User: The target is an SH3 domain-containing protein from Actinocatenispora. Its site mixes aromatic side chains and arginines with an acidic loop, so an antibody Fv has to cover greasy surface while accommodating both kinds of charge.

Target: MLDTPSMSAVCGELPRAGETVLIGPSAGPHFAHSYWFRVSAVRPSGESGWVYLDGIDPLTDDSIERSLFVRIEGLVIRR

Starting Fv: VH: EVQLVQSGAEVKKPGASVKVSCKASGYTSTSVYTHWVRQAPGQGLEWIGGIRPSNGKTKYRQKFQGRVTMTADTSTSTVYMELSSLRSEDTAVYYCARELEDGYDGIIVYGLGVWGQGTLVTVSS VL: DVQVTQSPSSLSASVGDRVTITCRSSQSSLNEDNFVTMSWYLHKPGKAPQLLIYEDPVRDSGVPDRFSGSGSGTDFTLTISSLQPEDFATYYCMQVGKKSSTFGQGTKVEIK

Here is the predicted structure of the unmutated complex.
């Protein structure tokens, strides 16, 4: 039996604005580490299974909005 | 591979100041925080504060506010921590540590993945 | 500054045991207005601390899979599924917040 994190999470679902997601290598080969990202918008990418997430690092002091190219199946939504 | 190399041990009298340096070697981003953490003899780890070299922003634990100043010199990849009005209870090993970095510019990963070797600061009469 | 309470202060265990260490934060990680995360460190005498777990459940690269982090809200747990002789050390959680970060008091793990 594999241990799993005890946090409330939904895998492989499209997030909604206002949700916080864990981004990491499972969401794209261009991510070296995992981090939480608070989504402000989800935009189509034209690539099946992939979207752009607009949002912020919820811990940053600069509040700079970023756009991340992510694979939906690799997202973990915090709920 | 990033390495952090700190300045050497210091012996100080009460009331003096100490300035410890932390130089990064290898590739490093100025957009992630460098933190300072200390451990006094027989005590646990204590977070002192951090600095983001790209914009000079600092955050300090409240008990050190007014006694600590952190600065960065991005041209030499070095951060500094200065602690003033030293007391005997400031005797500790002082570590610098750096947050992990992701491939997207400006994304901070909140784990202290790279640590300096530590600097012993001894405050004695 | 956020308060973080780590327990137990120390424990003794045998090789192969499952070990659980808990940190409780005065500030919920589920509060979107005051977002926080938890990281976990191993510290041996004479060495710098070593990152084990960050962003709540994420294991750092190269950390053995017997180490796992879990929890949300105010309660977070580090689990060592099968204790090894090299796991004798003091363990610390650290809560990361926007304005400050706070270490737990530490847990000394001794091998019986």
């Amino acid at each position: 039996m594999l241990d799993t994190p005890s946090m409330s999470a939904v895998c492989g679902e499209l997030p909604r604005a206002g949700e916080t997601v864990l981004i990491g290598p499972s969401a794209g080969p261009h991510f070296a580490h995992s981090y939480w990202f608070r989504v402000s918008a989800v935009r189509p990418s034209g690539e099946s299974g992939w979207v752009y997430l607009d949002g912020i690092d919820p811990l940053t002091d600069d509040s700079i909005e970023r756009s991340l190219f992510v694979r939906i199946e690799g997202l973990v939504i915090r709920r | 591979e990033v390495q952090l190399v700190q300045s050497g041990a210091e012996v100080k009298k009460p009331g003096a100041s100490v300035k410890v340096s932390c130089k990064a070697s290898g590739y490093t981003s100025t957009s992630v925080y460098t933190h300072w953490v200390r451990q006094a003899p027989g005590q646990g780890l204590e977070w002192i504060g951090g600095i983001r070299p790209s914009n000079g922003k600092t955050k300090y634990r409240q008990k050190f506010q007014g006694r600590v100043t952190m600065t960065a010199d991005t041209s030499t990849s070095t951060v500094y921590m200065e602690l003033s009005s030293l007391r005997s209870e400031d005797t500790a090993v002082y570590y610098c540590a750096r947050e992990l970095e992701d491939g997207y510019d400006g994304i901070i990963v909140y784990g202290l993945g790279v640590w300096g070797q530590g600097t012993l600061v001894t405050v004695s009469s | 500054d956020v308060q973080v309470t780590q327990s137990p202060s120390s424990l003794s265990a045998s090789v192969g045991d499952r070990v659980t260490i808990t940190c409780r934060s005065s500030q919920s990680s589920l509060n979107e207005d005051n977002f926080v995360t938890m990281s976990w460190y191993l510290h041996k005498p004479g060495k710098a601390p070593q990152l084990l777990i960050y962003e709540d459940p994420v294991r750092d690269s190269g950390v053995p899979d017997r180490f796992s982090g879990s929890g949300s809200g105010t309660d977070f747990t580090l689990t060592i599924s099968s204790l090894q002789p090299e796991d004798f050390a003091t363990y610390y959680c650290m809560q990361v917040g926007k304005k400050s970060s706070t270490f737990g008091q530490g847990t000394k793990v001794e091998i019986k």

Numbering is sequential along each chain. What do your answers rest on?

Reply: Every structure and outcome here is a computational prediction, not an assay result. Each candidate is compared with the template, the best design so far.

User: Light-chain K98, in CDR-L3, grazes target L59 and T60. Does K98->Y make a stronger binder or a weaker one?

Reply: A weaker one is predicted, so the template stays. The candidate has no reliable modelled pose, leaving the cause unexplained.

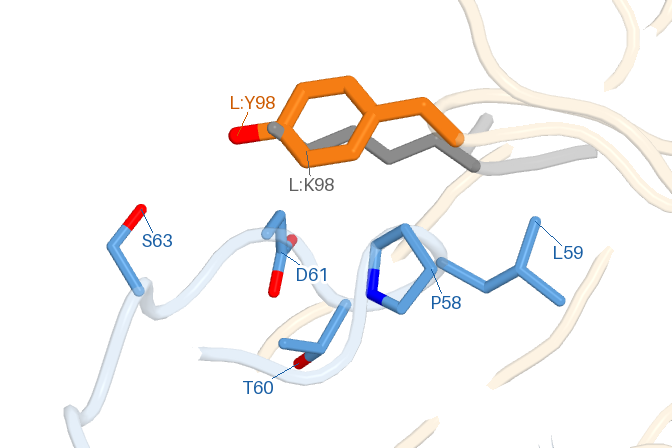
Light-chain K98->Y near target L59, T60 and D61, with the old side chain gray, the new orange and target residues blue. Dashes in these pictures mark polar contacts in a single prediction; the discussion ignores those that don't recur across predictions.

User: In CDR-H3, heavy-chain Y104 lies against target H30, F31 and L68, while heavy-chain Y110 hydrogen-bonds to target D57 and touches L59. Light-chain T37 skims target W36 and L59. With Y104->F, Y110->H and T37->V, would binding strengthen?

Reply: No, predicted binding stays about the same, and none is kept. Histidine preserves the D57 bond and valine meets L59, but phenylalanine retains only H30, and bonds to target D61 disappear elsewhere. Gains and losses may cancel.

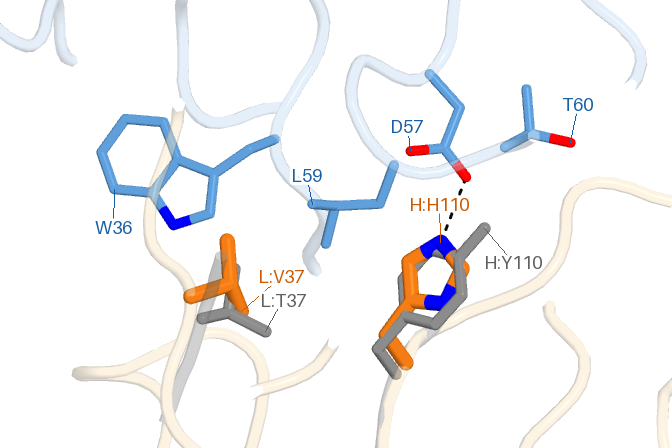
Heavy-chain Y110->H and light-chain T37->V beside target W36, D57 and L59.

User: Heavy-chain G103 brushes target H30. Does G103->E, paired with heavy-chain Y110->H at the target D57 contact, leave affinity intact?

Reply: Yes, computed affinity is intact, and the template stands. The glutamate finds no lasting partner and histidine reproduces tyrosine's contacts, which may be why little changes.

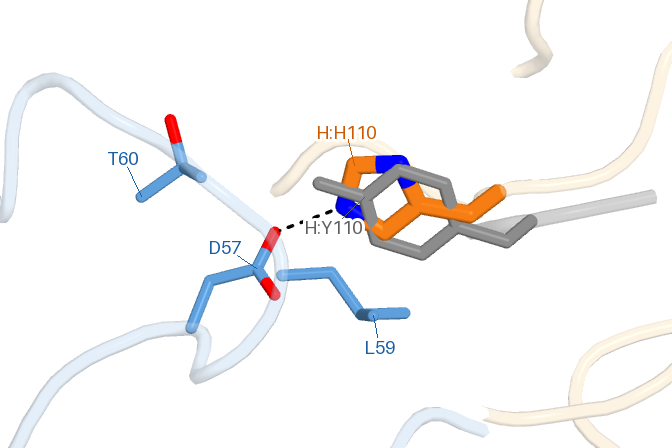
Heavy-chain Y110->H with target D57, L59 and T60.

User: Heavy-chain D105 only just reaches target R66. How would you describe the impact of D105->S, together with heavy-chain Y110->H beside target D57?

Reply: Positive, by prediction, and both enter the template. Serine hydrogen-bonds to target Y35 and makes a backbone bond to R66, while histidine holds D57. The added bonds plausibly help anchor CDR-H3, though neither substitution is tested alone.

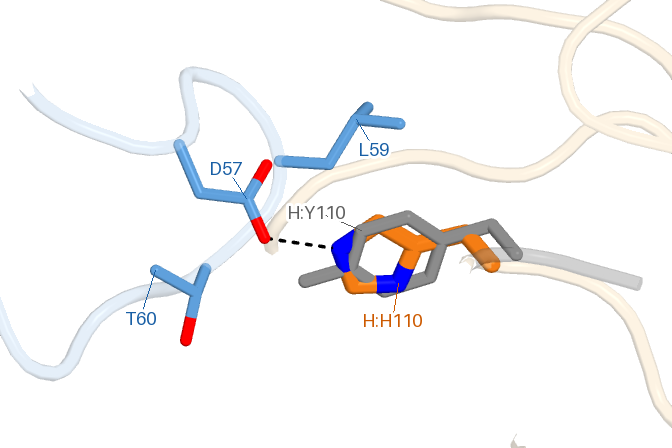
Heavy-chain Y110->H facing target D57, L59 and T60.

User: Heavy-chain Y33, in CDR-H1, now grazes target D61. Heavy-chain Y104 touches target H30 and F31 and hydrogen-bonds to the F69 backbone. Is a candidate with Y33->R and Y104->F stronger or weaker?

Reply: Weaker in the model, so both are dropped. Arginine bonds to target T60, but phenylalanine lacks the hydroxyl for F69 and also loses F31. Either substitution could be responsible.

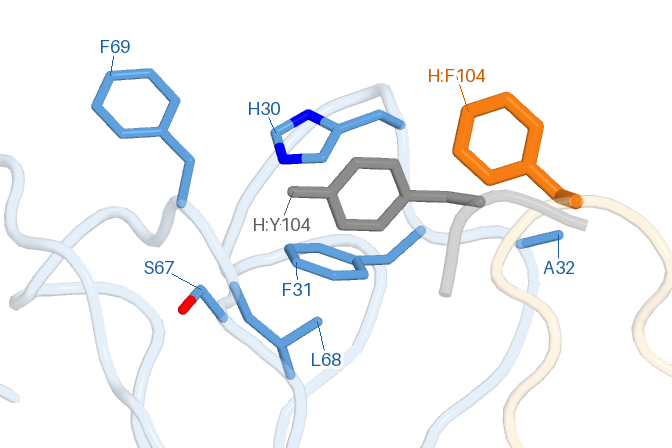
Heavy-chain Y104->F among target H30, F31, L68 and F69.

User: Heavy-chain R52, in CDR-H2, forms salt bridges with target D61 and D62 and bonds to T60. Heavy-chain S105 bonds to target Y35 and R66. Would R52->N with S105->V strengthen binding?

Reply: No, it is expected to weaken, and neither is retained. Asparagine has no stable target contact, and valine merely brushes Y35 and R66. Losing a positive charge at the acidic loop and losing serine's hydrogen bonds may both matter.

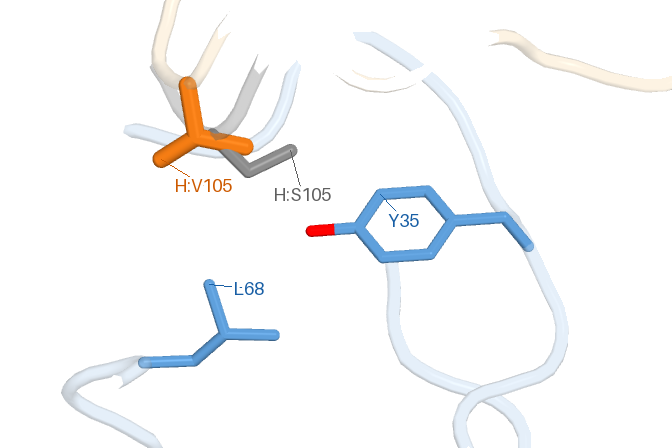
Heavy-chain S105->V beside target Y35 and L68.

User: Light-chain T37, in CDR-L1, rests on target L59, and heavy-chain Y104 engages target H30, F31 and F69. Does affinity survive T37->M with Y104->Q?

Reply: No, predicted affinity drops, and the template stays. Methionine still meets L59, but glutamine only skims target P29 through A32, and neighbouring CDR-H3 bonds to target Y35 and R66 vanish. Removing the ring may unsettle the loop, though methionine could contribute.

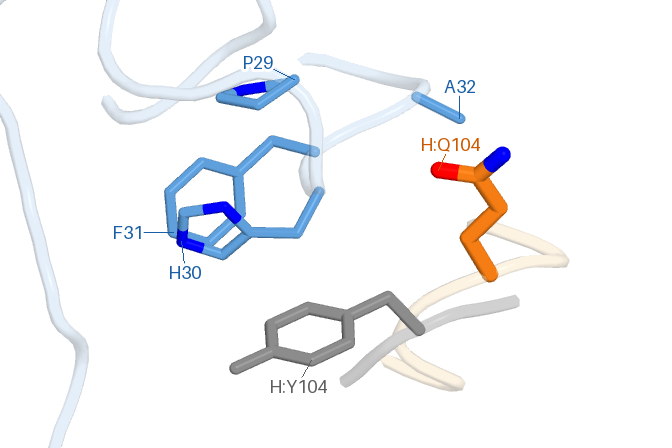
Heavy-chain Y104->Q near target P29 through A32, with the old binder laid onto the new pose.

User: Light-chain E32 makes a backbone bond to target R38, and light-chain V36 grazes target L59 and R78. What is the impact of E32->P and V36->I, plus heavy-chain Y104->F at the target F69 contact?

Reply: Most likely negative, according to the prediction, so none carries forward. Both light-chain positions keep their contacts, while phenylalanine touches target H30 and F31 without bonding to F69. That missing bond is a possible cause, but Y104->F also appears in an earlier neutral combination, and proline's rigidity could matter.

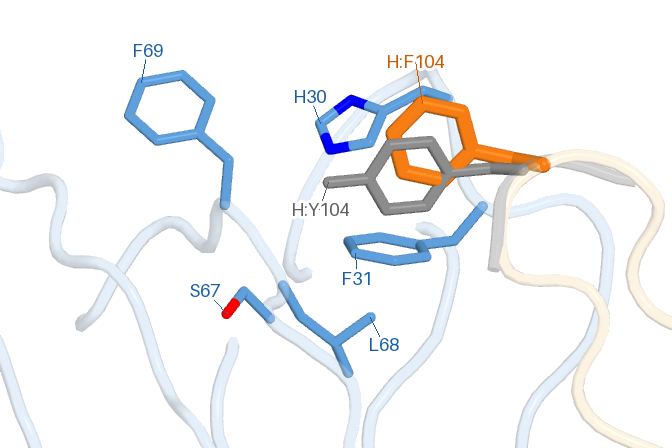
Heavy-chain Y104->F with target H30, F31 and F69.

User: Heavy-chain G113 has no regular target contact, light-chain E32 has its backbone bond to target R38, and light-chain framework Y54 bonds to the target S34 backbone. Do G113->F, E32->A and Y54->W give a stronger or weaker binder?

Reply: A stronger one is predicted, and it becomes the template. Tryptophan keeps the bond and adds packing against S34, alanine grazes R38, and phenylalanine makes no steady contact with the target. Light-chain L30 also meets target R78. These contacts do not reveal which substitution helps.

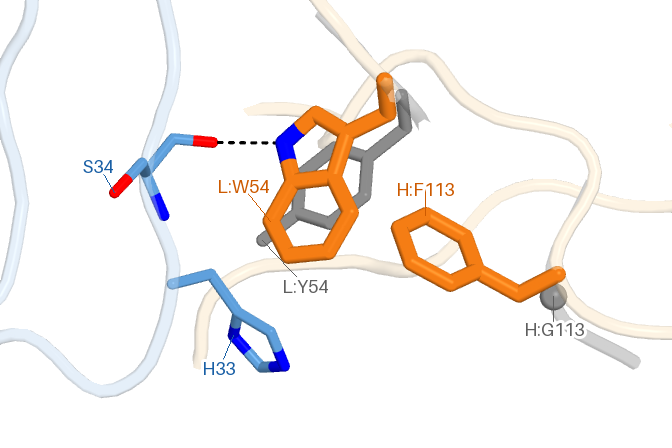
Light-chain Y54->W and heavy-chain G113->F, shown with target H33 and S34.

User: Heavy-chain Y104 now covers target H30, F31 and L68 and bonds to F69. Would Y104->V alone strengthen binding?

Reply: No, modelled binding weakens, so tyrosine stays. Valine touches only H30. It is probably too short to span this patch, and its side chain cannot hydrogen-bond.

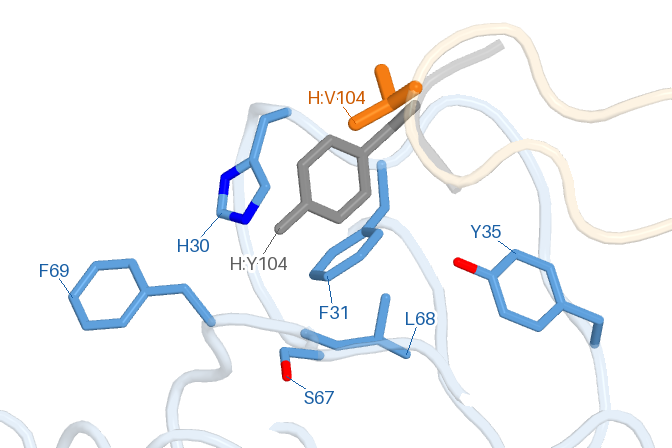
Heavy-chain Y104->V among target H30, F31, L68 and F69.

User: Light-chain W54 leans on target S34 and bonds to its backbone. Does reverting it, W54->Y, leave affinity unchanged?

Reply: No, predicted affinity increases, making this the template. Tyrosine keeps the bond without the extra packing, so contacts do not explain the gain. The earlier improvement apparently comes from heavy-chain G113->F, light-chain E32->A or both.

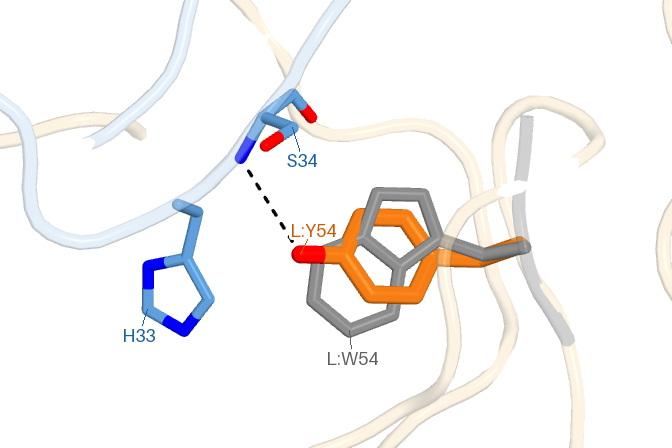
Light-chain W54->Y beside target H33 and S34.

User: Heavy-chain K57 brushes target D61, heavy-chain G106 makes a backbone bond to target R66, and light-chain F35 nestles against target T20, W36, P58 and L59. How would you describe the impact of K57->Y, G106->E and F35->I?

Reply: Negative in the prediction, so the template holds. Tyrosine rests on D61 and glutamate trades the backbone bond for a salt bridge to R66, but isoleucine keeps only P58. Lost aromatic packing or lost glycine flexibility may outweigh the additions.

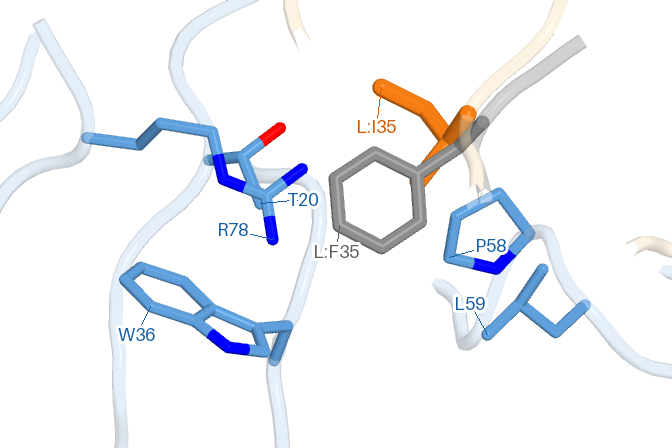
Light-chain F35->I with target T20, W36, P58 and L59.

User: Light-chain K98 now lies along target L59, T60 and D61, and heavy-chain Y104 still engages target H30, F31, L68 and F69. Is a candidate with K98->H and Y104->M stronger or weaker?

Reply: Far weaker, by prediction, and neither is kept. Methionine retains only H30, histidine loses D61, and heavy-chain D102 shifts its hydrogen bonding from target Y35 to A32 and H33. Disturbing the aromatic patch and the acidic loop together may explain the size of the drop.

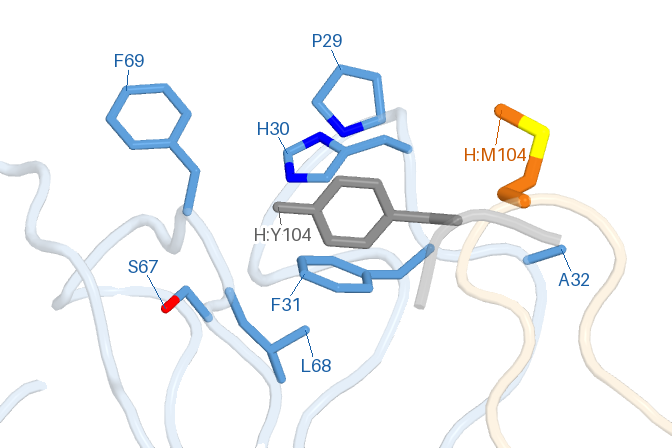
Heavy-chain Y104->M near target H30, F31, L68 and F69.

User: Heavy-chain S105 bonds to target Y35 and R66. Would S105->Y make binding stronger?

Reply: No, computed binding stays about the same, and serine remains. The new tyrosine keeps the R66 backbone bond, loses Y35, and takes over target F31, L68 and F69 from heavy-chain Y104. One ring seems to stand in for the other.

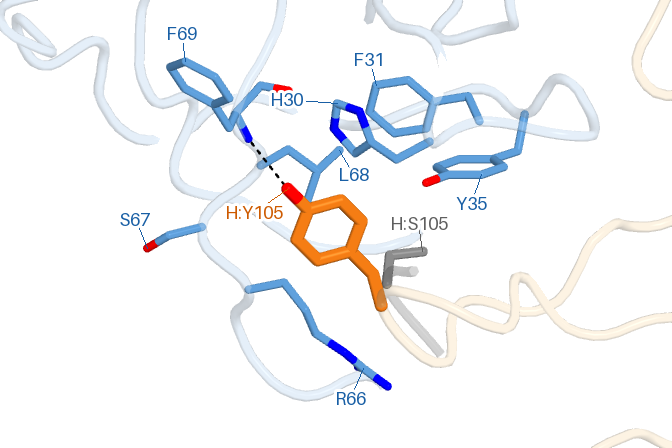
Heavy-chain S105->Y among target F31, Y35, R66, L68 and F69.

User: Heavy-chain D102 hydrogen-bonds to target Y35, heavy-chain I107 sits against target Y35, F37, D57, R66 and L68, and light-chain F35 covers the target W36 patch. Do D102->S, I107->V and F35->V leave affinity intact?

Reply: No, predicted affinity drops, so all are discarded. Serine touches Y35 without the bond, heavy-chain V107 loses L68, and light-chain V35 loses target T20 and W36. The smaller side chains probably fill the interface less well, though their effects cannot be separated.

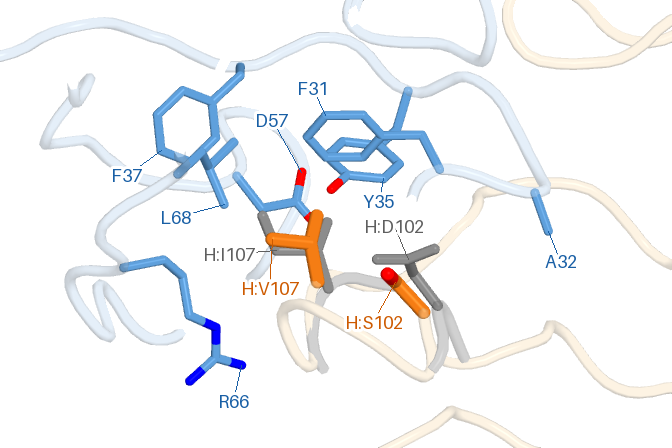
Heavy-chain I107->V and D102->S with target Y35, F37, D57, R66 and L68.

User: Which design is best overall?

Reply: The template carrying heavy-chain D105->S, Y110->H and G113->F with light-chain E32->A. Its predicted binding is far better than that of the starting Fv.

Final Fv: VH: EVQLVQSGAEVKKPGASVKVSCKASGYTSTSVYTHWVRQAPGQGLEWIGGIRPSNGKTKYRQKFQGRVTMTADTSTSTVYMELSSLRSEDTAVYYCARELEDGYSGIIVHGLFVWGQGTLVTVSS VL: DVQVTQSPSSLSASVGDRVTITCRSSQSSLNADNFVTMSWYLHKPGKAPQLLIYEDPVRDSGVPDRFSGSGSGTDFTLTISSLQPEDFATYYCMQVGKKSSTFGQGTKVEIK

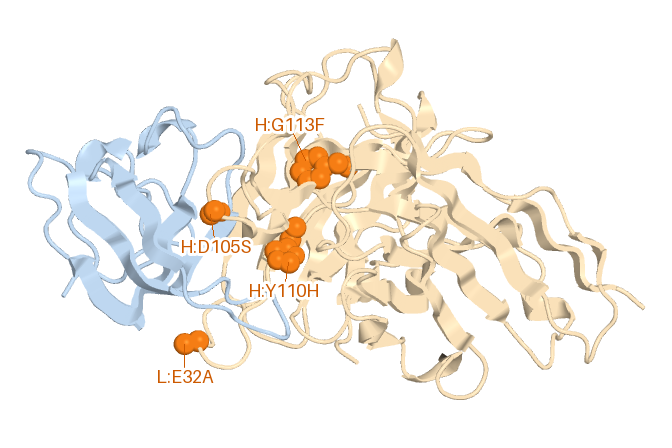
The final complex, with the target pale blue, the binder pale orange and side chains that differ from the start as orange spheres.

User: What does this target want from a binder?

Reply: The predictions favor a tyrosine at heavy-chain 104, covering target H30, F31 and L68 and bonding to the F69 backbone. They also favor substantial hydrophobic side chains, with heavy-chain I107 against target Y35 and F37 and light-chain F35 against target W36, although that evidence comes from combined substitutions.

Around this core, the favored design offers hydrogen bonds from heavy-chain D102 and S105 to target Y35, with tyrosine tolerated at 105. The target's acidic loop meets positive heavy-chain R52 and light-chain K98, plus histidine or tyrosine at heavy-chain 110. Heavy-chain F113 and light-chain A32 are favored as a pair, for unclear reasons.

The predictions argue against nonaromatic residues at heavy-chain 104 and tryptophan at light-chain 54 and, more tentatively, against shrinking the hydrophobic anchors or removing positive charge beside the acidic loop.